Substitutions in a minibinder against 3-dehydroquinate dehydratase

The target is 3-dehydroquinate dehydratase from Thalassospira.

Target sequence: MKFAFIPVQERGQVDRLLENVARRLIAEGANLAGVVQVNAEREGARHCDMLVQVLPNGAQFDISQKLGNESRGCRLDVAALEEAVAAVGVSLENRPDIDLLVINKFGKHEAQGRGFRDLIAQMLMRDVPVLLGVNPLNRAAFDAFSGGEATELAADEDSIYFWCNEYRLQAV

Starting binder sequence: SIEELQRKVLEDEEVREKMKEAAKIYIETEDMAAVLKILKENLPLIKRVMKKVFGRDYTEDDVFNLFLFTYKLAQQ

Predicted complex (target, then binder):
């Protein structure tokens, strides 16, 4: 089972790394599926946008709820997240040759058995490599889900890119 | 009618017992890696029964969706 994760320690860091690696692999001709978060560079604490883009060049979904300036929190829009999950599912129809699934993170919704959880397992069943970020608050749920068999990767673009390419080099 | 085909596959005692085993593990532990090991280890058995019922070769998606169907029945 080729399954890897990057611990999310800083807001935006892993999102940028996953987007950069995904764009690199797509430009090199890899058949990617999944989502990356694309709004990691937004300015100001007032904007709590979580834009995810369906790979390789699909729709964008704002999966955040706006709680206003009086709230410090940025909450997940569960309905919007499930729309993104459905869009990824549609994008996989009649695509037998997926090289890598990238999911922006295994978050609270996935820890609760929803969101991308079943789609991740479906791709692992197909022997498609899976790469995602894991929020530390959900690490215990992720470790249960993965059975401790997922590889921890450093938050470093070259380490992530090398891991992603191992299967492509072997398939050549 | 996918649900009807899935119910027919689960009429096979050996397939049903393996799907129930996987569903029980998932309910009790949430360990999907363990579920996938059971499914992959039993692909020859599952493949035989699915081909008979579906009239075509199985896919890994078909096997995983049969597990999900079994898991959801156990939740009822």
């Amino acid at each position: 089972m080729k399954f890897a994760f990057i611990p999310v320690q800083e807001r935006g860091q892993v999102d940028r790394l996953l987007e950069n690696v995904a764009r690199r692999l797509i430009a090199e001709g890899a058949n990617l599926a999944g989502v990356v978060q694309v709004n990691a560079e937004r300015e100001g604490a007032r904007h709590c946008d979580m834009l995810v883009q369906v790979l390789p060049n699909g729709a964008q979904f704002d999966i955040s709820q706006k709680l206003g300036n009086e709230s410090r929190g940025c909450r997940l829009d569960v309905a919007a997240l499930e729309e993104a999950v459905a869009a990824v599912g549609v994008s996989l129809e009649n695509r037998p040759d997926i090289d890598l699934l990238v999911i922006n993170k295994f978050g609270k919704h996935e820890a609760q058995g929803r969101g991308f959880r079943d789609l991740i397992a479906q791709m692992l069943m197909r022997d498609v490599p899976v790469l995602l970020g894991v929020n530390p608050l959900n690490r215990a749920a992720f470790d249960a889900f993965s059975g401790g068999e997922a590889t921890e990767l450093a938050a470093d673009e070259d380490s992530i890119y090398f891991w992603c390419n191992e299967y492509r080099l072997q398939a050549v | 009618s996918i649900e009807e085909l899935q119910r027919k596959v689960l009429e096979d005692e050996e397939v049903r017992e393996k799907m129930k085993e996987a569903a029980k593990i998932y309910i009790e532990t949430e360990d999907m890696a363990a579920v996938l090991k059971i499914l992959k280890e039993n692909l020859p058995l599952i493949k035989r029964v699915m081909k008979k019922v579906f009239g075509r070769d199985y896919t890994e998606d078909d096997v995983f969706n049969l597990f999900l169907f079994t898991y959801k029945l156990a939740q009822q």

All structures and binding effects here are computed estimates that only experiments could confirm.

The first candidate carries Glu30Trp and Leu68His. The binder's Glu30, in a loop, forms a salt bridge with target Arg117, while Leu68, in helix 4, rests against target Asp118. Once both substitutions are introduced, the predicted interaction strengthens greatly. Trp30 lies against target Gln112, Gly113 and Arg117, with a backbone hydrogen bond to that arginine, and His68 hydrogen-bonds to target Asp118. The broad indole ring plausibly buries more surface than glutamate, though either change could contribute. Both are kept, and this becomes the parent sequence for what follows.

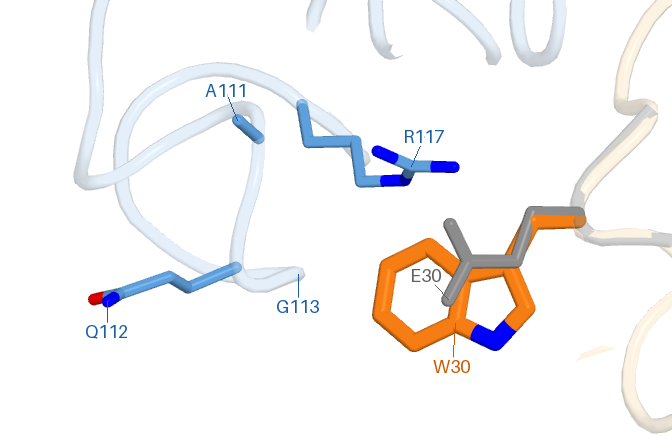
Glu30Trp beside target Ala111, Gln112, Gly113 and Arg117, with the old side chain gray, the new one orange and target residues blue. Dashes in these pictures mark polar contacts in a single prediction; the discussion ignores those that don't recur across predictions.

The next candidate combines Trp30Gln with Glu60Trp. Trp30 covers the target patch around Arg117, and Glu60, in helix 4, touches target Met125 and Arg126. The pair likely disfavors complex formation, and strongly. No reliable bound arrangement emerges, so the new contacts are unknown. Glutamine may be a poor replacement for a flat ring, or tryptophan may crowd position 60.

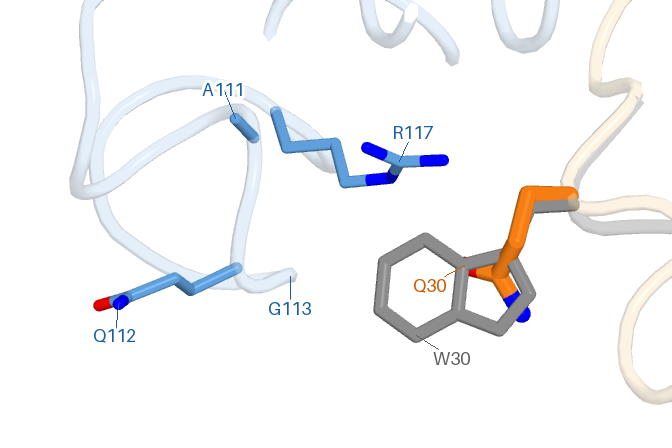
Trp30Gln, overlaid on the parent's pose, near target Ala111, Gln112, Gly113 and Arg117.

Now take Tyr26Phe with Leu36Val. Tyr26, in helix 2, hydrogen-bonds to target Arg117, and Leu36, in helix 3, meets target Leu124 and Met125. What these substitutions do is sharply reduce predicted binding. The binder's placement becomes uncertain. Both look conservative, but phenylalanine lacks the hydrogen-bonding hydroxyl and valine has less reach than leucine, so each could remove a useful contact.

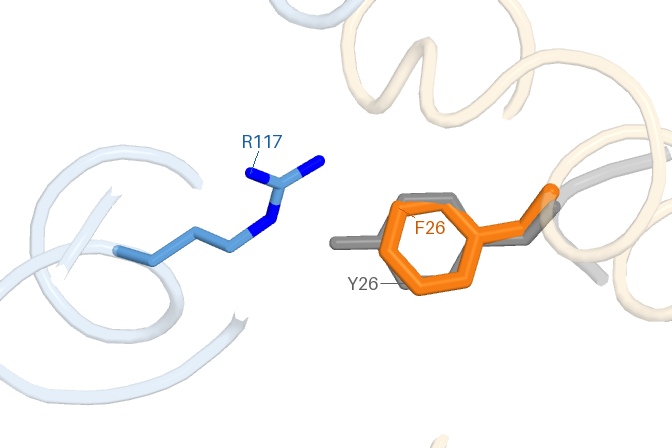
Tyr26Phe, overlaid on the parent's pose, beside target Arg117.

Trp30Val and Ala33Thr alter the loop tryptophan and a helix 3 alanine that touches target Met1 and Ser146 and shares a backbone-to-backbone hydrogen bond with target Phe145. Their computed effect on binding is highly detrimental. Val30 retains the backbone bond to target Arg117 and touches target Ala144, but loses the ring's packing. Thr33 adds contact with target Glu149 and bonds to the target backbone at Ser146 instead of Phe145. These new contacts apparently fail to repay the lost ones.

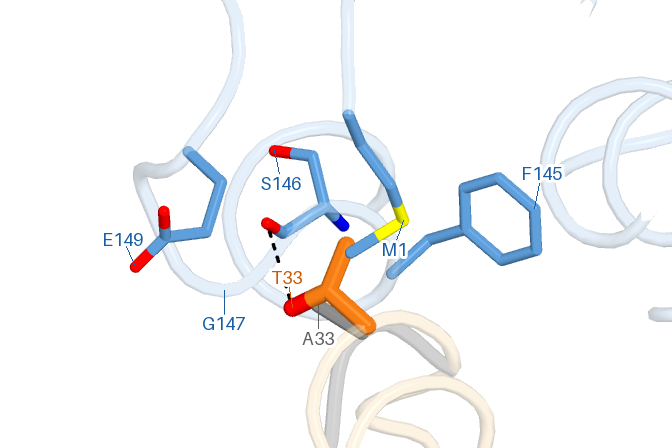
Ala33Thr among target Met1, Phe145, Ser146, Gly147 and Glu149.

Another candidate pairs Trp30Gly with Asp61Ser. Trp30 sits on the target's Arg117 patch, while Asp61, in helix 4, touches target Gln122 and forms a salt bridge with target Arg126. In this variant, predicted recognition is far poorer than in the parent sequence. The binder adopts a different pose, with the Gly30 backbone hydrogen-bonded to target Arg24 and Ser61 to target Glu166. Losing both a ring and a charge may leave too little to hold the original arrangement.

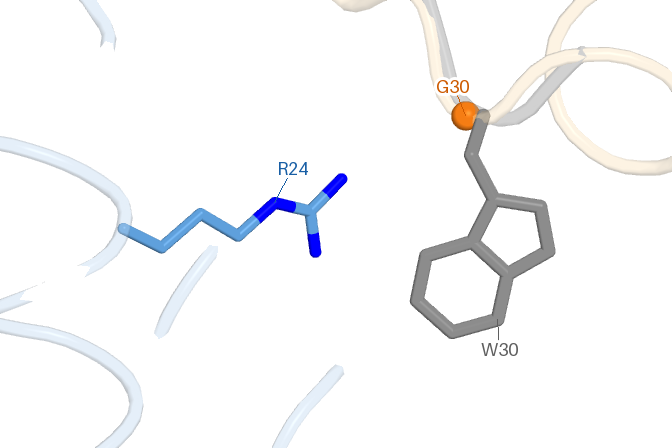
Trp30Gly near target Arg24, with the parent binder overlaid on the variant's pose.

Leu39Met and Glu60Leu change residues in helices 3 and 4 that both contact target Met125, with Glu60 also reaching target Arg126. Once they are introduced, the modelled interaction weakens severely. There is no dependable structure to inspect. Flexible methionine may fit less snugly than leucine, and position 60 loses a negative charge near an arginine.

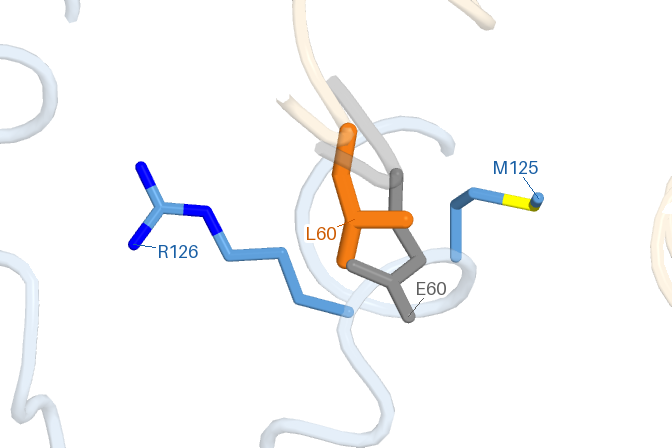
Glu60Leu, overlaid on the parent's pose, beside target Met125 and Arg126.

Consider Arg7Glu with Trp30Gly. Arg7, in helix 1, has no consistent target contact, whereas Trp30 touches target Gln112, Gly113 and Arg117. This combination is expected to strongly disfavor complex formation. The pose changes, leaving Gly30 just grazing target Arg24 and Glu7 without a lasting partner. The missing indole is the likelier cause, although the charge reversal could act indirectly.

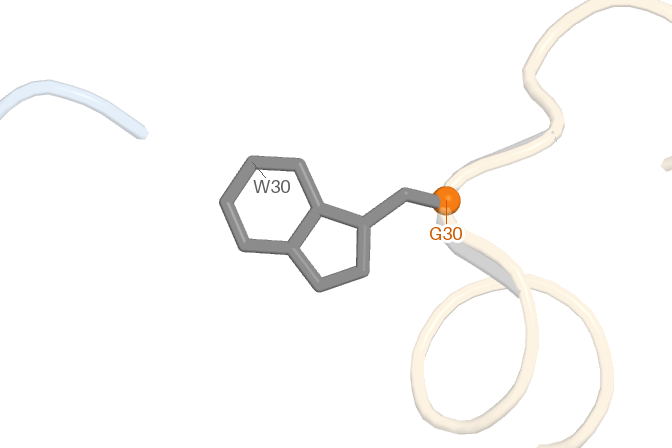
Trp30Gly, with the parent binder overlaid on the variant's pose and no target residue close enough to draw.

Lys40Phe comes together with Glu60Trp. Lys40, in helix 3, hydrogen-bonds to the backbone of target Leu124, lies along target Met125 and forms a salt bridge with target Asp127. Glu60 borders the same methionine. What this pair does is cut predicted binding steeply. The complex is poorly defined, but phenylalanine can make neither of lysine's polar interactions, and two added rings may overcrowd the site.

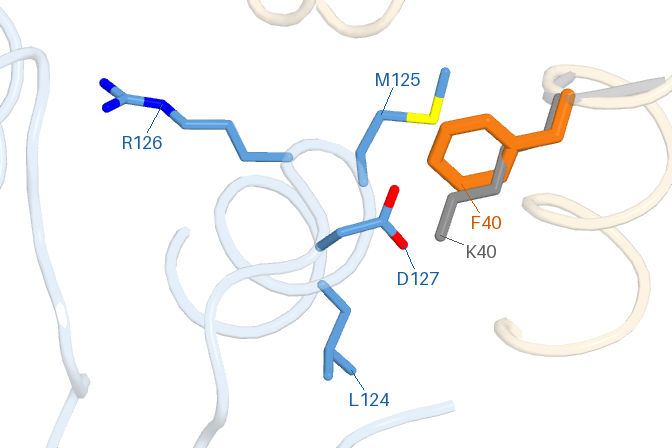
Lys40Phe, overlaid on the parent's pose, with target Leu124, Met125, Arg126 and Asp127.

Next are Asp31Leu and Phe64Asn. The loop residue Asp31 only brushes target Ala144 through Gly147, while Phe64, in helix 4, presses on target Ala121 and Gln122. The predicted effect on binding is very unfavorable. No trustworthy placement results. Small, polar asparagine probably cannot cover the target helix as phenylalanine does, and leucine may be left exposed in the loop.

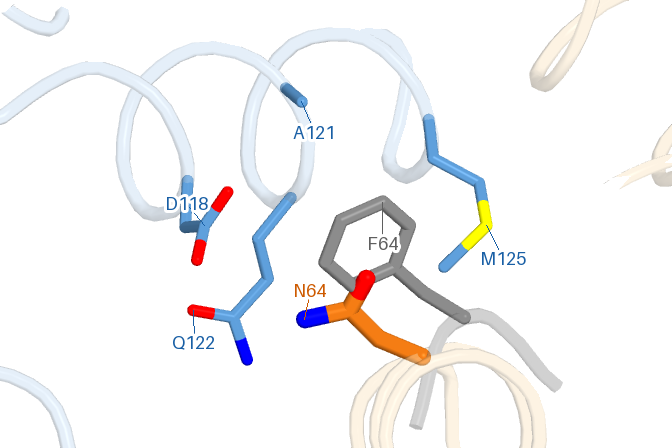
Phe64Asn with target Asp118, Ala121, Gln122 and Met125.

Asp31Lys and Phe64Ile revisit the same light loop contact and the ring on target Ala121 and Gln122. Here, computed recognition is much poorer than in the parent sequence. The geometry is again unresolved. Isoleucine is nonpolar, so hydrophobicity alone may not suffice at position 64, though the reversed charge at 31 could also be responsible.

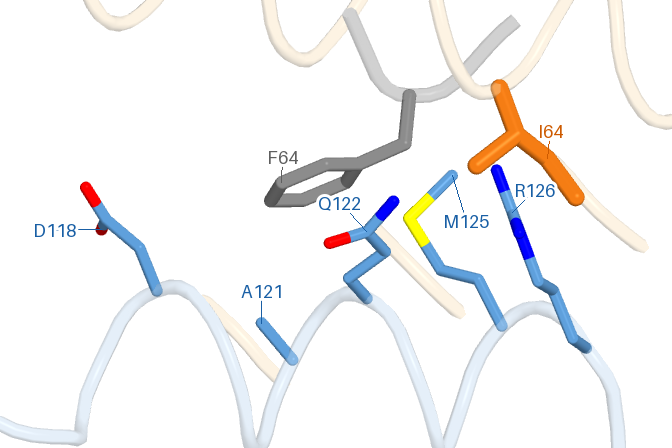
Phe64Ile with target Asp118, Ala121, Gln122, Met125 and Arg126.

Trp30Gly is now joined by Met32Leu. Trp30 faces target Arg117, and Met32, in helix 3, nestles against target Ala121 and Phe145, sharing a backbone hydrogen bond with the latter. Once both are replaced, the predicted interaction weakens greatly. The binder finds no convincing position. Branched leucine may fit worse than methionine, but glycine at 30 also fares badly with other partners, so the leucine need not be at fault.

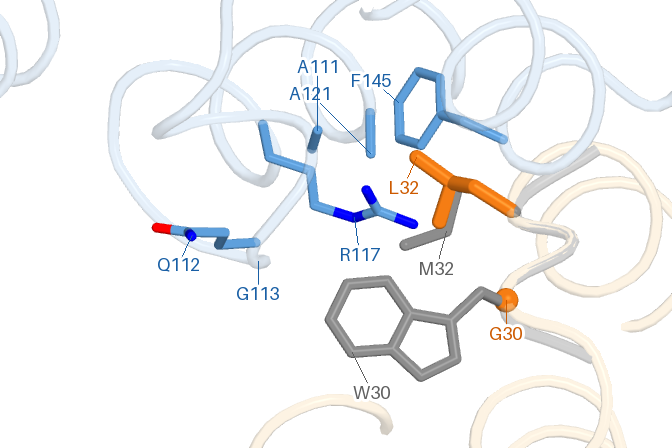
Trp30Gly and Met32Leu, overlaid on the parent's pose, near target Gln112, Gly113, Arg117, Ala121 and Phe145.

Leu36Tyr and Asp61Glu enlarge the leucine on target Leu124 and Met125 and the aspartate paired with target Arg126. Together they likely disfavor complex formation by a wide margin. The new contacts cannot be assigned. Tyrosine may be too bulky for the leucine's space, while glutamate keeps the charge but could misplace it.

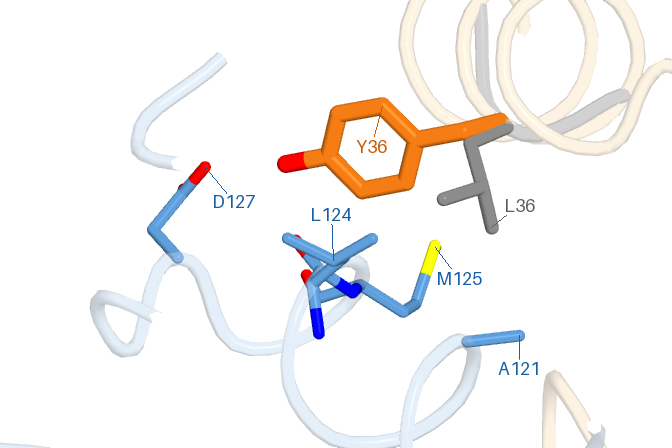
Leu36Tyr, overlaid on the parent's pose, with target Ala121, Leu124, Met125 and Asp127.

Leu36Ile and Phe64Ser change that same leucine and the phenylalanine covering target Ala121 and Gln122. What they do, basically, is lower expected binding drastically. No clear binding mode appears. Serine gives up the ring's nonpolar surface, and isoleucine branches closer to the backbone than leucine, so both may loosen the packing.

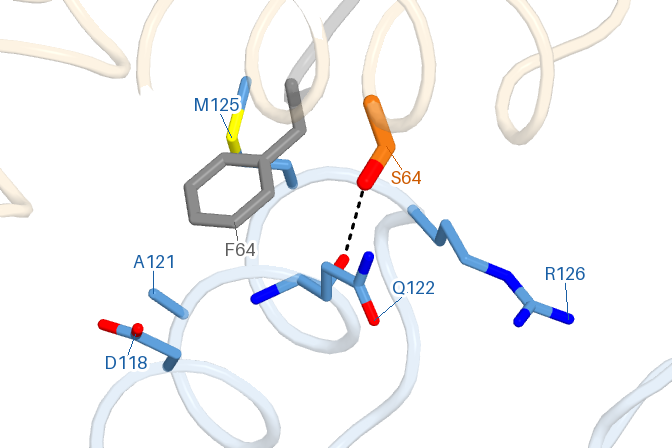
Phe64Ser with target Asp118, Ala121, Gln122, Met125 and Arg126.

Tyr26Thr and Trp30Asp replace two binder residues that hydrogen-bond to target Arg117. Their modelled effect on binding is strongly detrimental. Where the binder sits is unclear. Aspartate could in principle pair with arginine, but it offers little packing surface, and threonine is probably too short to reproduce the tyrosine's bond.

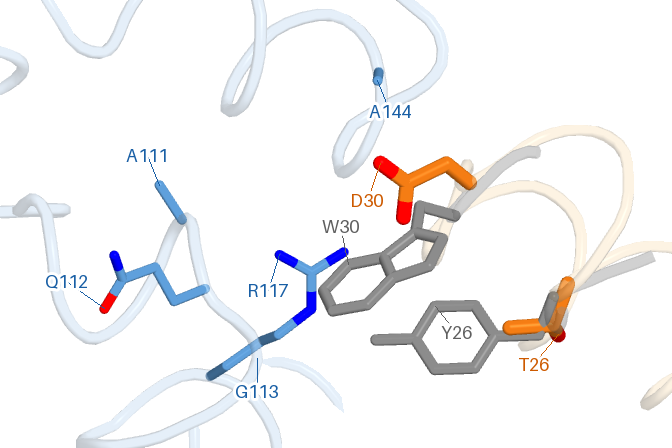
Trp30Asp and Tyr26Thr, overlaid on the parent's pose, near target Gln112, Gly113, Arg117 and Ala144.

Leu43Gln accompanies Phe64Leu. Leu43, in helix 3, lightly touches target Met125, and Phe64 lies over target Ala121 and Gln122. In this variant, predicted recognition falls far below that of the parent sequence. The structure is too uncertain to show why. Leucine may lack the ring's breadth, or glutamine may disturb the nonpolar surroundings of the target methionine.

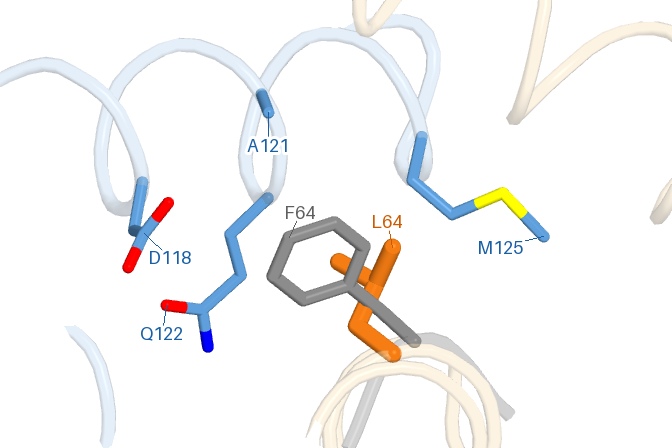
Phe64Leu, overlaid on the parent's pose, with target Asp118, Ala121, Gln122 and Met125.

Asp31Asn is paired with His68Leu, which restores the starting residue at 68. Asp31 skims target Ala144 through Gly147, and His68 hydrogen-bonds to target Asp118. Once these substitutions are introduced, the predicted interaction strengthens. Asn31 makes the same faint contacts, and Leu68 rests against target Asp118 without the hydrogen bond. The contacts do not readily explain the gain, although a neutral amide may be easier to accommodate at the interface edge than a carboxylate. Both substitutions are kept.

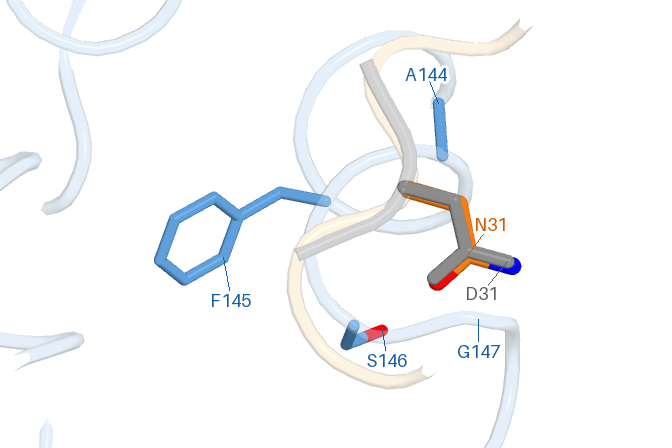
Asp31Asn beside target Ala144, Phe145, Ser146 and Gly147.

This candidate ranks highest in the series, with predicted binding far better than that of the starting binder. It differs from the start only by Glu30Trp and Asp31Asn, so that advantage does not require histidine at 68.

Final binder sequence: SIEELQRKVLEDEEVREKMKEAAKIYIETWNMAAVLKILKENLPLIKRVMKKVFGRDYTEDDVFNLFLFTYKLAQQ

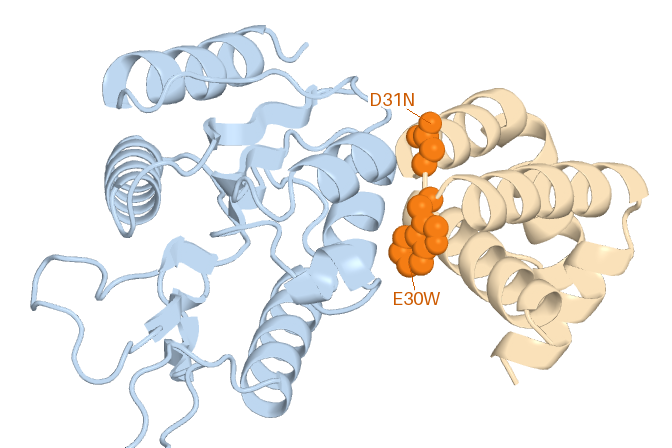
The whole final complex, with the target pale blue, the binder pale orange and side chains that differ from the start as orange spheres.

The predictions favor a binder that covers the target helix from Arg117 to Arg126 with closely fitted side chains. At target Arg117, they favor a broad ring at binder position 30 and a hydrogen-bonding tyrosine at 26. Binder Met32 and Phe64 cover target Ala121, while binder Leu36, Leu39, Leu43 and Val63 give target Met125 a nonpolar surround, bordered by binder Glu60. Binder Met32 and the small Ala33 also make backbone hydrogen bonds with target Phe145.

At the edge, the favored design matches charges, pairing binder Lys40 with target Asp127 and binder Asp61 with target Arg126, and it combines neutral Asn31 with Leu68. Because substitutions come in pairs, individual preferences remain inferences. The predictions argue most consistently against shrinking Trp30 or Phe64 and against reshaping Leu36, and they also discourage large hydrophobic residues at binder positions 40 and 60.